# A Minibinder for a DUF4404 Domain-Containing Protein, Mutation by Mutation

The target is a DUF4404 domain-containing protein from Chloroflexota.

Target sequence: MDTGNLNKLLEQLQDEIRNTKVVDERGAELLRTLDDDIHTLLEKSTEYPDLVARTDFQRLEEAFYHFEATHPKLTVLISRLMESLNNVGI

Starting minibinder, the first baseline: SKKKKKREEFIKETAERRKKYLEALKRMLKRLKKAAKEENLELAKDVKEQIYLVAKLLIQLVKKNPDIPNSEKILKETYKYIEAAEKVV

In silico complex, binder last:
């Protein structure tokens, strides 16, 4: 996995999160938590495999299932990140 | 033994993740067909990409542990969803 490509994906996802309008409390919490996770990952670029814990992947899966029907652009980016992180194991 | 119990728990958890991915593929294919019927091509394009990405994830999850029950059946179903998505658009 190329850290430069992962950083671009993380920035794209963070931008999409900021542009996502949610009307439910659960969705807002999921996005806030993801934004925090992404911020942490961007700060620690050399430790991505060690920082991709089961908790972070689980949060991505939860957000994917929550937004898949209503926010396809957001969930495509989530899916790309999930695929990238899966290559380093779960 | 503790090792046997850990293995059985891992198998159960992995089977549930595989099942959830299959259910998501089914929902996404249904959504893709609806978007195509409604001529919402932008949505159809996005949902089709979701199907490919999730199918790839599921295939990778299955290939990591091919001896977990129903692996061959899940791969066959996953490929059917990919083929169905190709035919929609």
């Amino acid at each position: 996995m190329d850290t430069g490509n992962l950083n671009k994906l993380l920035e794209q996802l963070q931008d999409e999160i900021r542009n996502t309008k949610v009307v439910d409390e659960r969705g807002a919490e999921l996005l806030r938590t993801l934004d925090d996770d992404i911020h942490t990952l961007l700060e620690k670029s050399t430790e991505y495999p060690d920082l991709v814990a089961r908790t972070d992947f689980q949060r991505l899966e939860e957000a994917f299932y929550h937004f898949e029907a209503t926010h396809p652009k957001l969930t495509v980016l989530i899916s790309r990140l999930m695929e990238s992180l899966n290559n380093v194991g779960i | 033994s503790k090792k046997k119990k850990k293995r059985e728990e891992f198998i159960k958890e992995t089977a549930e993740r595989r099942k959830k991915y299959l259910e998501a593929l089914k929902r996404m294919l249904k959504r893709l067909k609806k978007a195509a019927k409604e001529e919402n091509l932008e949505l159809a394009k996005d949902v089709k990409e979701q199907i490919y990405l999730v199918a790839k994830l599921l295939i990778q999850l299955v290939k990591k542990n091919p001896d977990i029950p129903n692996s061959e059946k899940i791969l066959k179903e996953t490929y059917k969803y990919i083929e169905a998505a190709e035919k929609v658009v």

Everything said here about structure and binding is computed, not measured in a laboratory.

## Ala24Lys + Arg27Lys + Arg31Tyr

How would you classify the effect on predicted binding of changing these three residues, all on the binder's helix 1: increased, decreased or unchanged?

Decreased, and by a large margin, so the starting design remains the baseline. In that baseline, the binder's Arg27 forms a salt bridge with the target's Glu68, Arg31 lies against Ala69, and Ala24 makes only light contact with Phe64, Tyr65 and Glu68. The triple mutant has no dependable predicted placement on the target, so its new side chains cannot be assigned contacts. One possible reason is that lysine is a bulky, charged replacement for a small alanine beside Phe64 and Tyr65. That remains an inference, because the three mutations came together and none can be singled out.

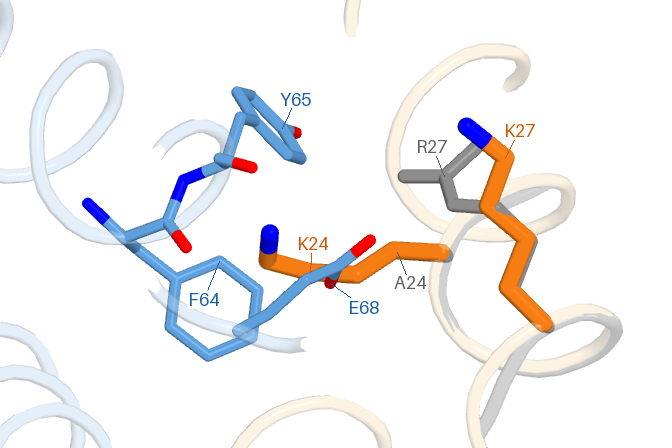
Ala24Lys and Arg27Lys laid onto the earlier design's pose, near target residues Phe64, Tyr65 and Glu68, with old side chains gray, new ones orange and the target's residues blue. In every panel, a dashed line is a polar contact in that particular model; the text follows the consensus of the predictions, so the two can differ.

## Gln60Lys

Position 60 is on the binder's helix 2. Does putting lysine there compromise predicted binding?

No, binding is predicted to stay intact, at about the baseline's level. The design is not carried forward. Gln60 hydrogen-bonds to the target's Asn86. Lys60 gives that up, but gains a salt bridge with Glu83 and a hydrogen bond to Asn87. Elsewhere, the binder's Tyr21 also comes to rest against Glu61. A likely reading is that one polar arrangement replaces another: lysine's positive charge suits the acidic Glu83, which may offset the lost bond to Asn86.

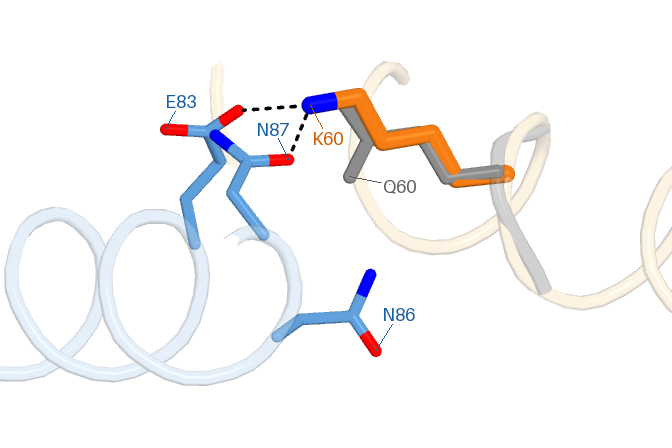
Gln60Lys, with target residues Glu83, Asn86 and Asn87.

## Val47Tyr

The binder's Val47, on helix 2, has no steady contact with the target. Is predicted binding lost when it becomes tyrosine?

No, it is gained. The design is predicted to bind better, and it becomes the new baseline. Tyr47 now lies against the target's Pro72, where valine made no lasting contact. Nearby, the binder's Gln50 exchanges its hydrogen bond to Thr75 for packing against the same residue. The probable benefit is size and aromatic character: a large ring offers proline a surface that the smaller valine did not.

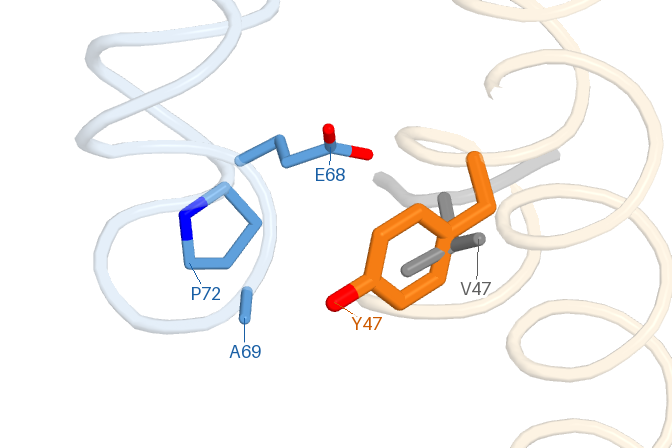
Val47Tyr, with target residues Glu68, Ala69 and Pro72.

## Lys20Val + Tyr21Ile + Gln50Lys

Two of these mutations are on helix 1 and the third, at position 50, is on helix 2. How would the trio change the binder's engagement with the target?

It is predicted to weaken engagement severely, and the Tyr47 design stays the baseline. There, the binder's Lys20 packs against Tyr65. Tyr21 hydrogen-bonds to Glu61 and also touches Met82, while Gln50 lies along Thr75 and Val76. The mutant yields no trustworthy pose, so nothing can be said about what the new residues touch. Two polar side chains on helix 1 have become purely hydrophobic, which may cost the polar contact with Glu61. The trio alone cannot show which mutation matters most.

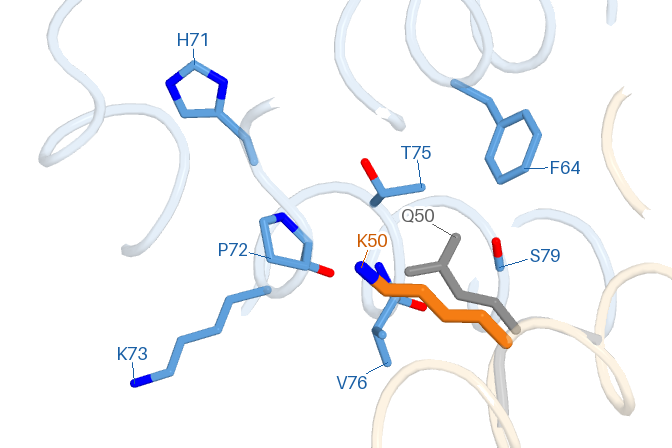
Gln50Lys laid onto the earlier design's pose, near target residues Phe64, His71, Pro72, Lys73, Thr75, Val76 and Ser79.

## Glu49Tyr

On helix 2, the binder's Glu49 is replaced by tyrosine. Would you classify predicted binding as increased, decreased or unchanged?

Decreased, by a plain margin. The baseline is kept. Glu49 forms a salt bridge with the target's Arg80. Tyr49 packs against both Val76 and Arg80, but the salt bridge is gone. Gln50 regains a hydrogen bond to Thr75, while the binder's Asp46 loses its contact with Val76. The likely explanation is charge: tyrosine is neutral and cannot pair with arginine as glutamate does, even though it touches more of the surface.

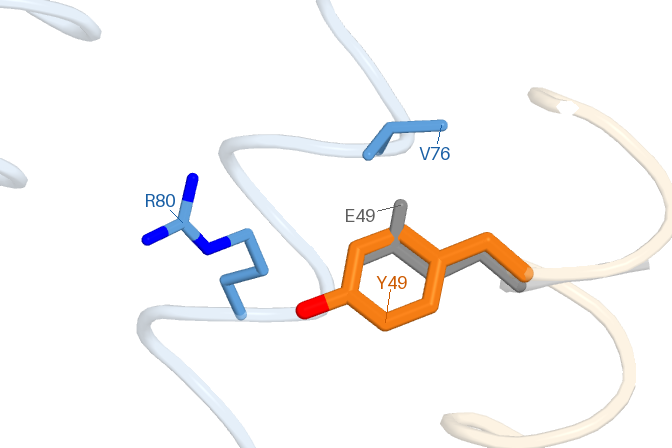
Glu49Tyr, with target residues Val76 and Arg80.

## Lys20Arg

Lysine becomes arginine at position 20, on helix 1. Does the mutation compromise predicted binding?

No, binding is expected to hold at roughly the same level, and the baseline is not replaced. Lys20 packs against the target's Tyr65. Arg20 keeps that contact and adds a salt bridge with Glu62, and the binder's Ala24 now packs on Phe64. The swap preserves a long, positively charged side chain, which probably explains why it is tolerated. Why the added salt bridge brings no predicted gain is not clear from the contacts.

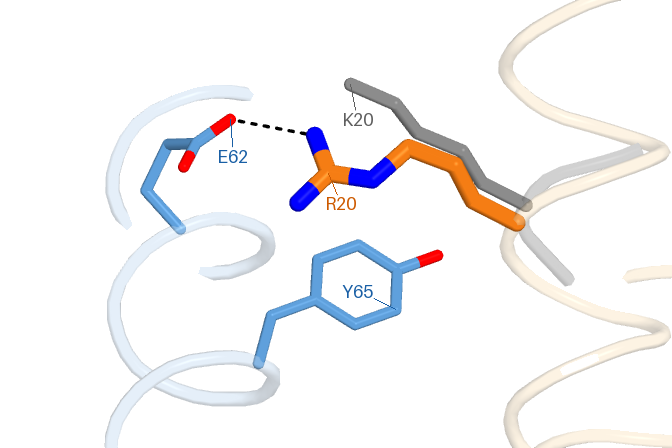
Lys20Arg, with target residues Glu62 and Tyr65.

## Tyr21Ile

Here helix 1 carries a single mutation, tyrosine to isoleucine at position 21. Is predicted binding lost?

Yes, it declines sharply, and the baseline stands. Tyr21 hydrogen-bonds to the target's Glu61 and packs against Glu61 and Met82. Ile21 keeps only a slight touch on Tyr65. Some contacts appear elsewhere: Arg17 reaches Phe57, the side chain of Tyr47 hydrogen-bonds to Ala69's backbone, and Gln50 bonds to Thr75. Others vanish, including the packing of Asp46 and Gln50 on Val76. Isoleucine has no polar side-chain group to bond with Glu61, a likely part of the cost. This mutation was also in the earlier trio with Lys20Val and Gln50Lys, and here it is predicted to be damaging alone.

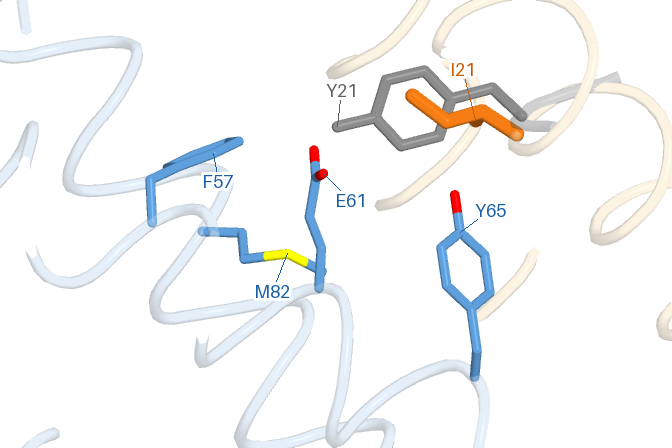
Tyr21Ile, with target residues Phe57, Glu61, Tyr65 and Met82.

## Glu49Lys

Position 49, on helix 2, now receives a positive charge in place of a negative one. How would this change engagement with the target?

It is predicted to weaken engagement plainly, so the baseline does not change. The salt bridge between the binder's Glu49 and the target's Arg80 disappears, and Lys49 packs on Val76 instead. The binder's Ala24 gains contact with Phe64 and Leu57 with Phe57, but Asp46 loses Val76 and Leu53 loses Glu83. Lysine and arginine carry the same charge, so the attraction at this spot has probably become repulsion. Glutamate is now predicted to be preferred over both tyrosine and lysine here.

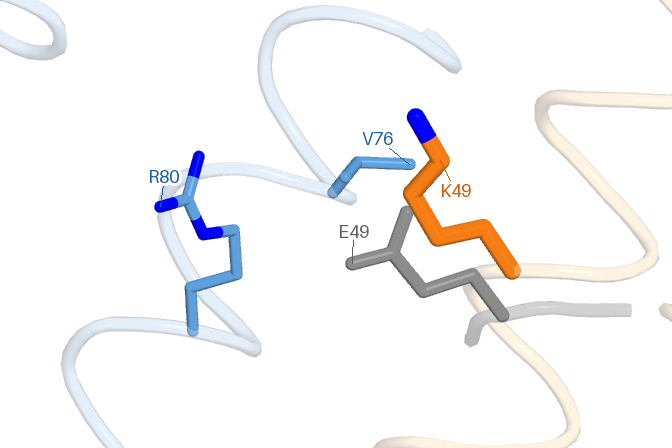
Glu49Lys, with target residues Val76 and Arg80.

## Leu43Met

Leucine and methionine are both hydrophobic. At position 43, on helix 2, would you classify the effect of this exchange on predicted binding as increased, decreased or unchanged?

Decreased, by a plain margin, and the baseline is retained. Leu43 packs against the target's Pro72, whereas Met43 has no steady contact with the target at all. The loss of that small hydrophobic contact fits the result. Methionine is the more flexible side chain, which may make it harder to hold against proline, though this is only an inference.

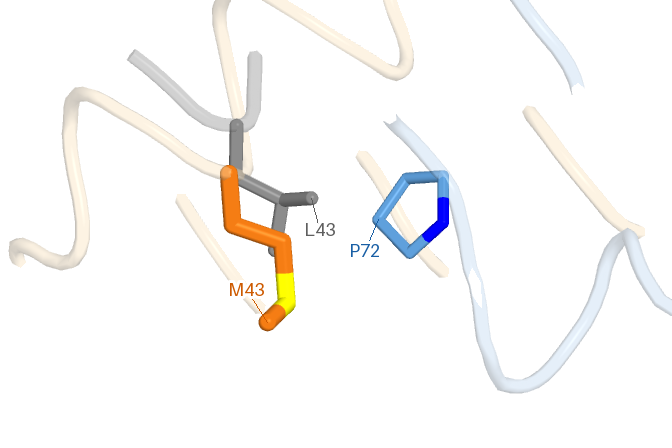
Leu43Met, with target residue Pro72.

## Arg17Met + Arg27Leu + Val54Glu

Two arginines on helix 1 become hydrophobic, and a valine on helix 2 becomes acidic. Does this combination compromise predicted binding?

Yes, binding is predicted to be badly compromised, and the baseline holds. In it, Arg17 forms a salt bridge with the target's Glu61, Arg27 forms another with Glu68, and Val54 packs against Phe64. No reliable pose emerges for the mutant. Methionine and leucine cannot form salt bridges, and a charged glutamate is a poor match for a hydrophobic phenylalanine. Any of these could contribute, but the combination does not apportion the loss.

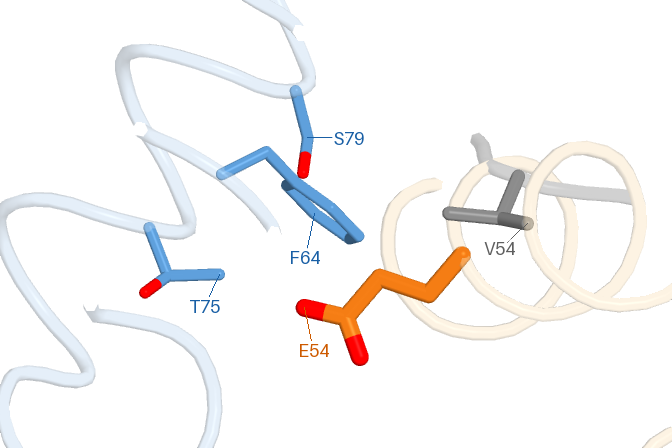
Val54Glu, with target residues Phe64, Thr75 and Ser79.

## Arg17Lys + Leu43Arg + Leu57Glu

Position 17 is on helix 1; positions 43 and 57 are on helix 2. Is predicted binding lost when all three change?

Yes, it falls a long way, and the baseline is unchanged. Arg17 pairs with the target's Glu61, Leu43 sits on Pro72, and Leu57 packs among Met82, Glu83 and Asn86. The mutant's placement is too uncertain for its contacts to be read. Lysine at least keeps the positive charge at position 17. Glutamate at position 57 would put a negative charge where leucine meets the acidic Glu83, a plausible source of repulsion. The three effects cannot be separated.

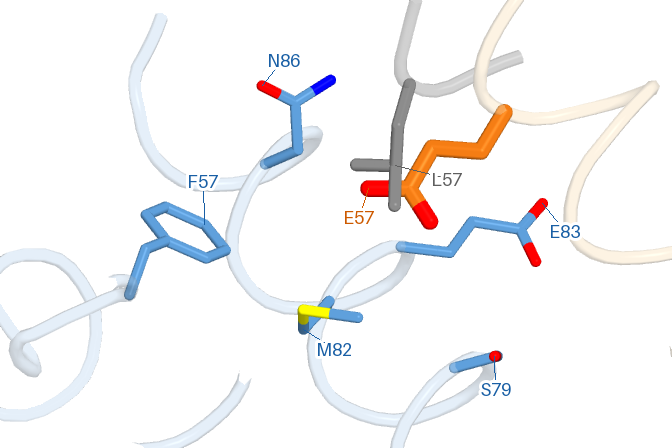
Leu57Glu, with target residues Phe57, Ser79, Met82, Glu83 and Asn86.

## Ala24Ile

The small Ala24 on helix 1 only grazes the target's Phe64 and Tyr65. How would a larger isoleucine change engagement?

It is predicted to weaken engagement plainly, leaving the baseline in place. Ile24 actually makes more local contact, packing on Phe64, Tyr65 and Glu68, and Gln50 gains a hydrogen bond to Thr75. Yet on helix 2, Asp46 loses Val76 and Tyr47 loses Pro72. The extra bulk may disturb the fit, so that contact gained in one place is paid for in another.

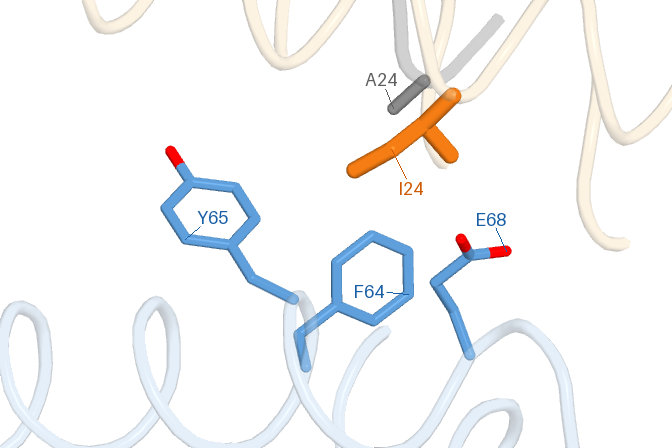
Ala24Ile, with target residues Phe64, Tyr65 and Glu68.

## Arg17Leu

At position 17 on helix 1, arginine gives way to leucine, with nothing else altered. Is predicted binding increased, decreased or unchanged?

Decreased, by a large margin. The baseline survives. Arg17 holds a salt bridge with the target's Glu61, and the leucine mutant has no confident placement. Leucine is uncharged and cannot replace that pairing, the most likely reason for the drop. Because this is a single mutation, the predicted loss can be assigned to position 17 itself.

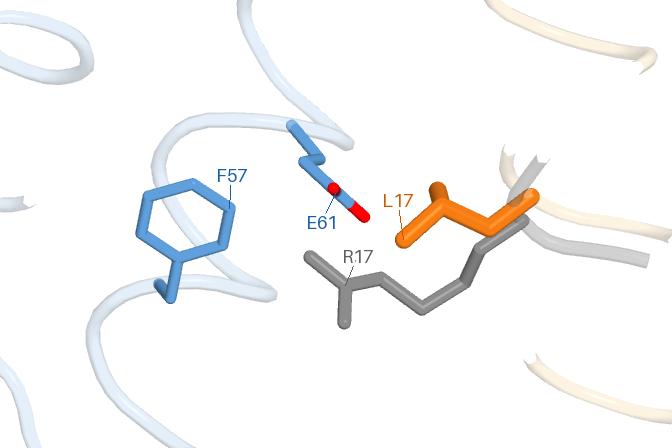
Arg17Leu, with target residues Phe57 and Glu61.

## Tyr21Arg + Tyr47Thr + Lys56Glu

One mutation is on helix 1 and two are on helix 2, including the tyrosine gained earlier at position 47. Does the set compromise predicted binding?

Yes, severely, and the baseline is kept. Tyr21 bonds to the target's Glu61 and packs on Glu61 and Met82. Tyr47 covers Pro72, and Lys56 both packs against Glu83 and forms a salt bridge with it. The mutant has no settled pose. Glutamate at position 56 would replace an attraction to Glu83 with like charges, which may contribute, but the three changes remain entangled.

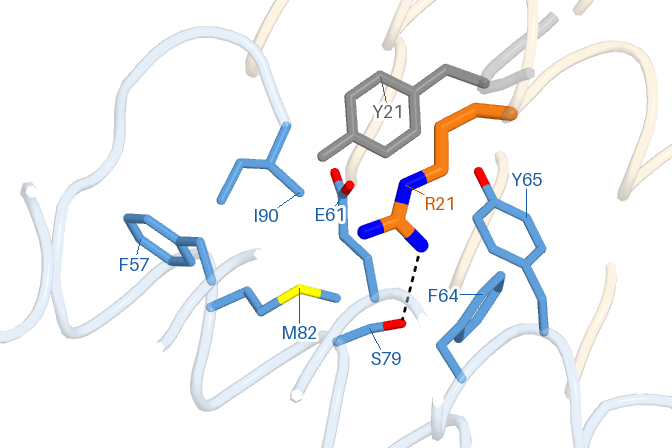
Tyr21Arg, with target residues Phe57, Glu61, Phe64, Tyr65, Ser79, Met82 and Ile90.

## Arg27Tyr + Gln60Val + Lys64Ile

Arg27 is on helix 1, while Gln60 and Lys64 are on helix 2. Is predicted binding lost when these polar residues become tyrosine, valine and isoleucine?

Yes, it declines steeply, and the baseline remains. Arg27 has a salt bridge with the target's Glu68, Gln60 hydrogen-bonds to Asn86 and Asn87, and Lys64 also bonds to Asn86. With no dependable pose, the fate of each contact is unknown. Valine and isoleucine have no side-chain group for hydrogen bonding, so they would suit the two asparagines poorly. How much that matters beside the lost arginine is unresolved.

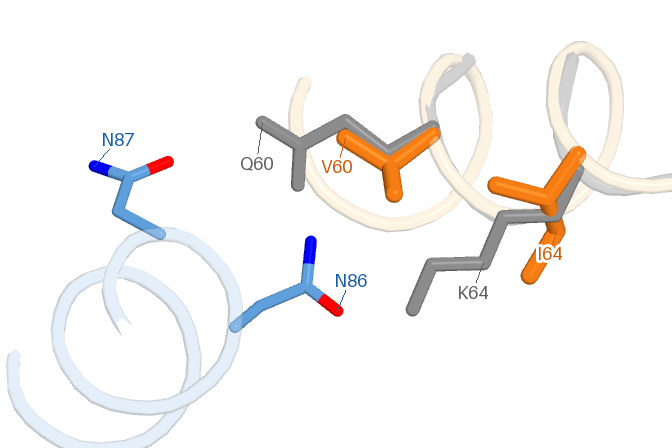
Gln60Val and Lys64Ile laid onto the earlier design's pose, near target residues Asn86 and Asn87.

## Leu57Val

Leucine is trimmed to valine at position 57, on helix 2. How would this change engagement with the target?

It is predicted to leave engagement about the same, and the baseline is not replaced. Leu57 packs on the target's Met82, Glu83 and Asn86. Val57 keeps the first two and loses Asn86. Both side chains are hydrophobic, so the shorter one probably preserves enough of the contact with Met82.

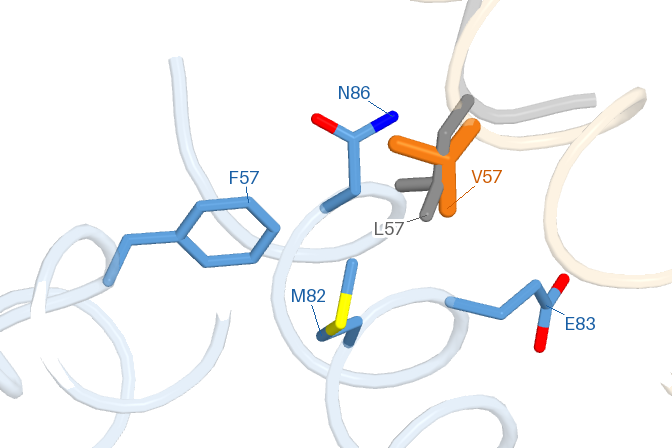
Leu57Val, with target residues Phe57, Met82, Glu83 and Asn86.

## Leu53Ser + Leu57Lys + Gln60Tyr

All three positions are on helix 2. Would you classify predicted binding as increased, decreased or unchanged?

Decreased, by a large margin, so the baseline stays. Leu53 packs on the target's Ser79, Arg80 and Glu83, but Ser53 reaches only Ser79. Lys57 keeps Met82 and Asn86, adding a hydrogen bond to Asn86 but losing Glu83. Tyr60 packs on Asn86 and Asn87 and hydrogen-bonds to Asn86's backbone. Away from these sites, Met28 loses Phe64. The smaller serine plausibly leaves part of the surface uncovered, but the mutations share the result.

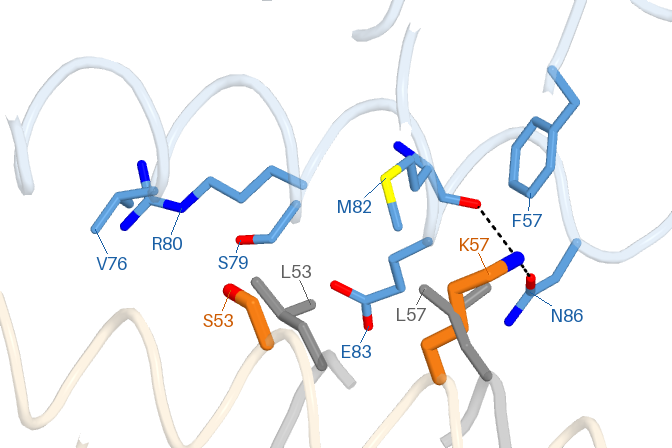
Leu53Ser and Leu57Lys, with target residues Phe57, Val76, Ser79, Arg80, Met82, Glu83 and Asn86.

## Arg31Tyr

This mutation on helix 1 appeared earlier alongside Ala24Lys and Arg27Lys. Does it compromise predicted binding when made alone on the Tyr47 baseline?

It doesn't; it is predicted to strengthen binding, and the design becomes the new baseline. Arg31 has a salt bridge with the target's Glu68 and packs on Ala69. Tyr31 gives up the salt bridge but packs on both residues. Tyr47's side chain gains hydrogen bonds to the backbones of Glu68 and Ala69, and Gln50 bonds to Thr75. Tyrosine's aromatic surface probably suits Ala69 better than a charged side chain does.

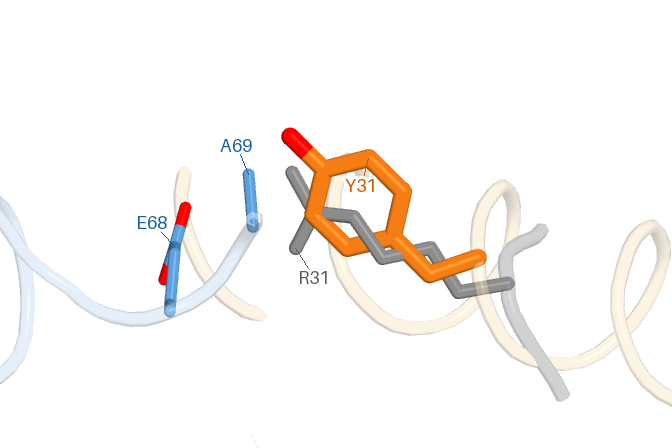
Arg31Tyr, with target residues Glu68 and Ala69.

## Met28Phe + Leu53Asn + Gln60Asn

Position 28 is on helix 1, and positions 53 and 60 are on helix 2. Is predicted binding lost with this combination?

No, it is gained, and all three mutations enter the baseline. Phe28 keeps Met28's contact with the target's Phe64 and adds Glu68. Asn53 gives up Arg80 but hydrogen-bonds to Ser79 while still packing on Ser79 and Glu83. Asn60 packs on Asn86 without Gln60's hydrogen bond. Tyr31 gains a hydrogen bond to Glu68 and Glu49 packs on Arg80, while Tyr47 loses its bond to Ala69's backbone and Lys56 its salt bridge with Glu83. An aromatic side chain facing Phe64 is a reasonable partial explanation, but the gain belongs to the trio.

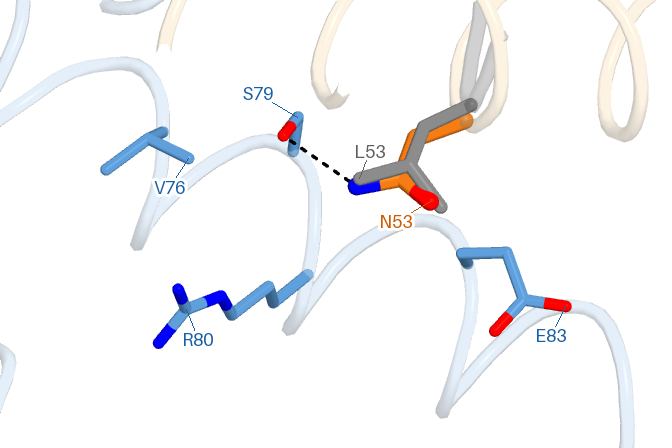
Leu53Asn, with target residues Val76, Ser79, Arg80 and Glu83.

## The Best Design

The last baseline is the best design overall, and it is predicted to bind far better than the start. It carries Met28Phe, Arg31Tyr, Val47Tyr, Leu53Asn and Gln60Asn.

Final minibinder: SKKKKKREEFIKETAERRKKYLEALKRFLKYLKKAAKEENLELAKDYKEQIYNVAKLLINLVKKNPDIPNSEKILKETYKYIEAAEKVV

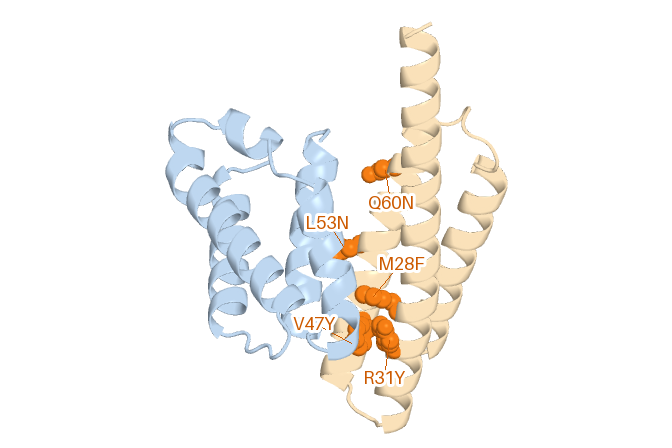
The whole final complex, with the target pale blue, the binder pale orange and the side chains that differ from the start shown as orange spheres.

## What This Target Wants from a Binder

On helix 1, the predictions favor charge and polarity opposite the target's acidic residues. Arg17 meets Glu61, and leucine there is damaging on its own. Tyr21 also serves Glu61, and isoleucine alone is costly. Arg27 pairs with Glu68; every replacement fared badly, but always in company. Position 20 accepts lysine or arginine beside Tyr65. Position 24 is best kept small, since isoleucine weakens predicted binding despite touching more.

Aromatic side chains are favored at positions 31 and 47, near Glu68, Ala69 and Pro72. Tyr31 helped alone, although it also appeared in a failed trio on the starting design. Phe28, against Phe64, has support only as part of a successful group.

On helix 2, the predictions favor leucine at position 43 against Pro72 and glutamate at position 49 against Arg80. Position 57 tolerates leucine or valine near Met82; the charged versions failed only in combinations. Position 60 is more forgiving, accepting lysine alone and asparagine within the winning trio. Asn53 is promising beside Ser79, but untested by itself.

What to avoid, on these predictions, is removing the charges that face Glu61 and Arg80, adding bulk at position 24, and judging a mutation by its number of contacts alone. Acidic side chains near Glu83 are a reasonable further caution, though no single mutation isolates that effect.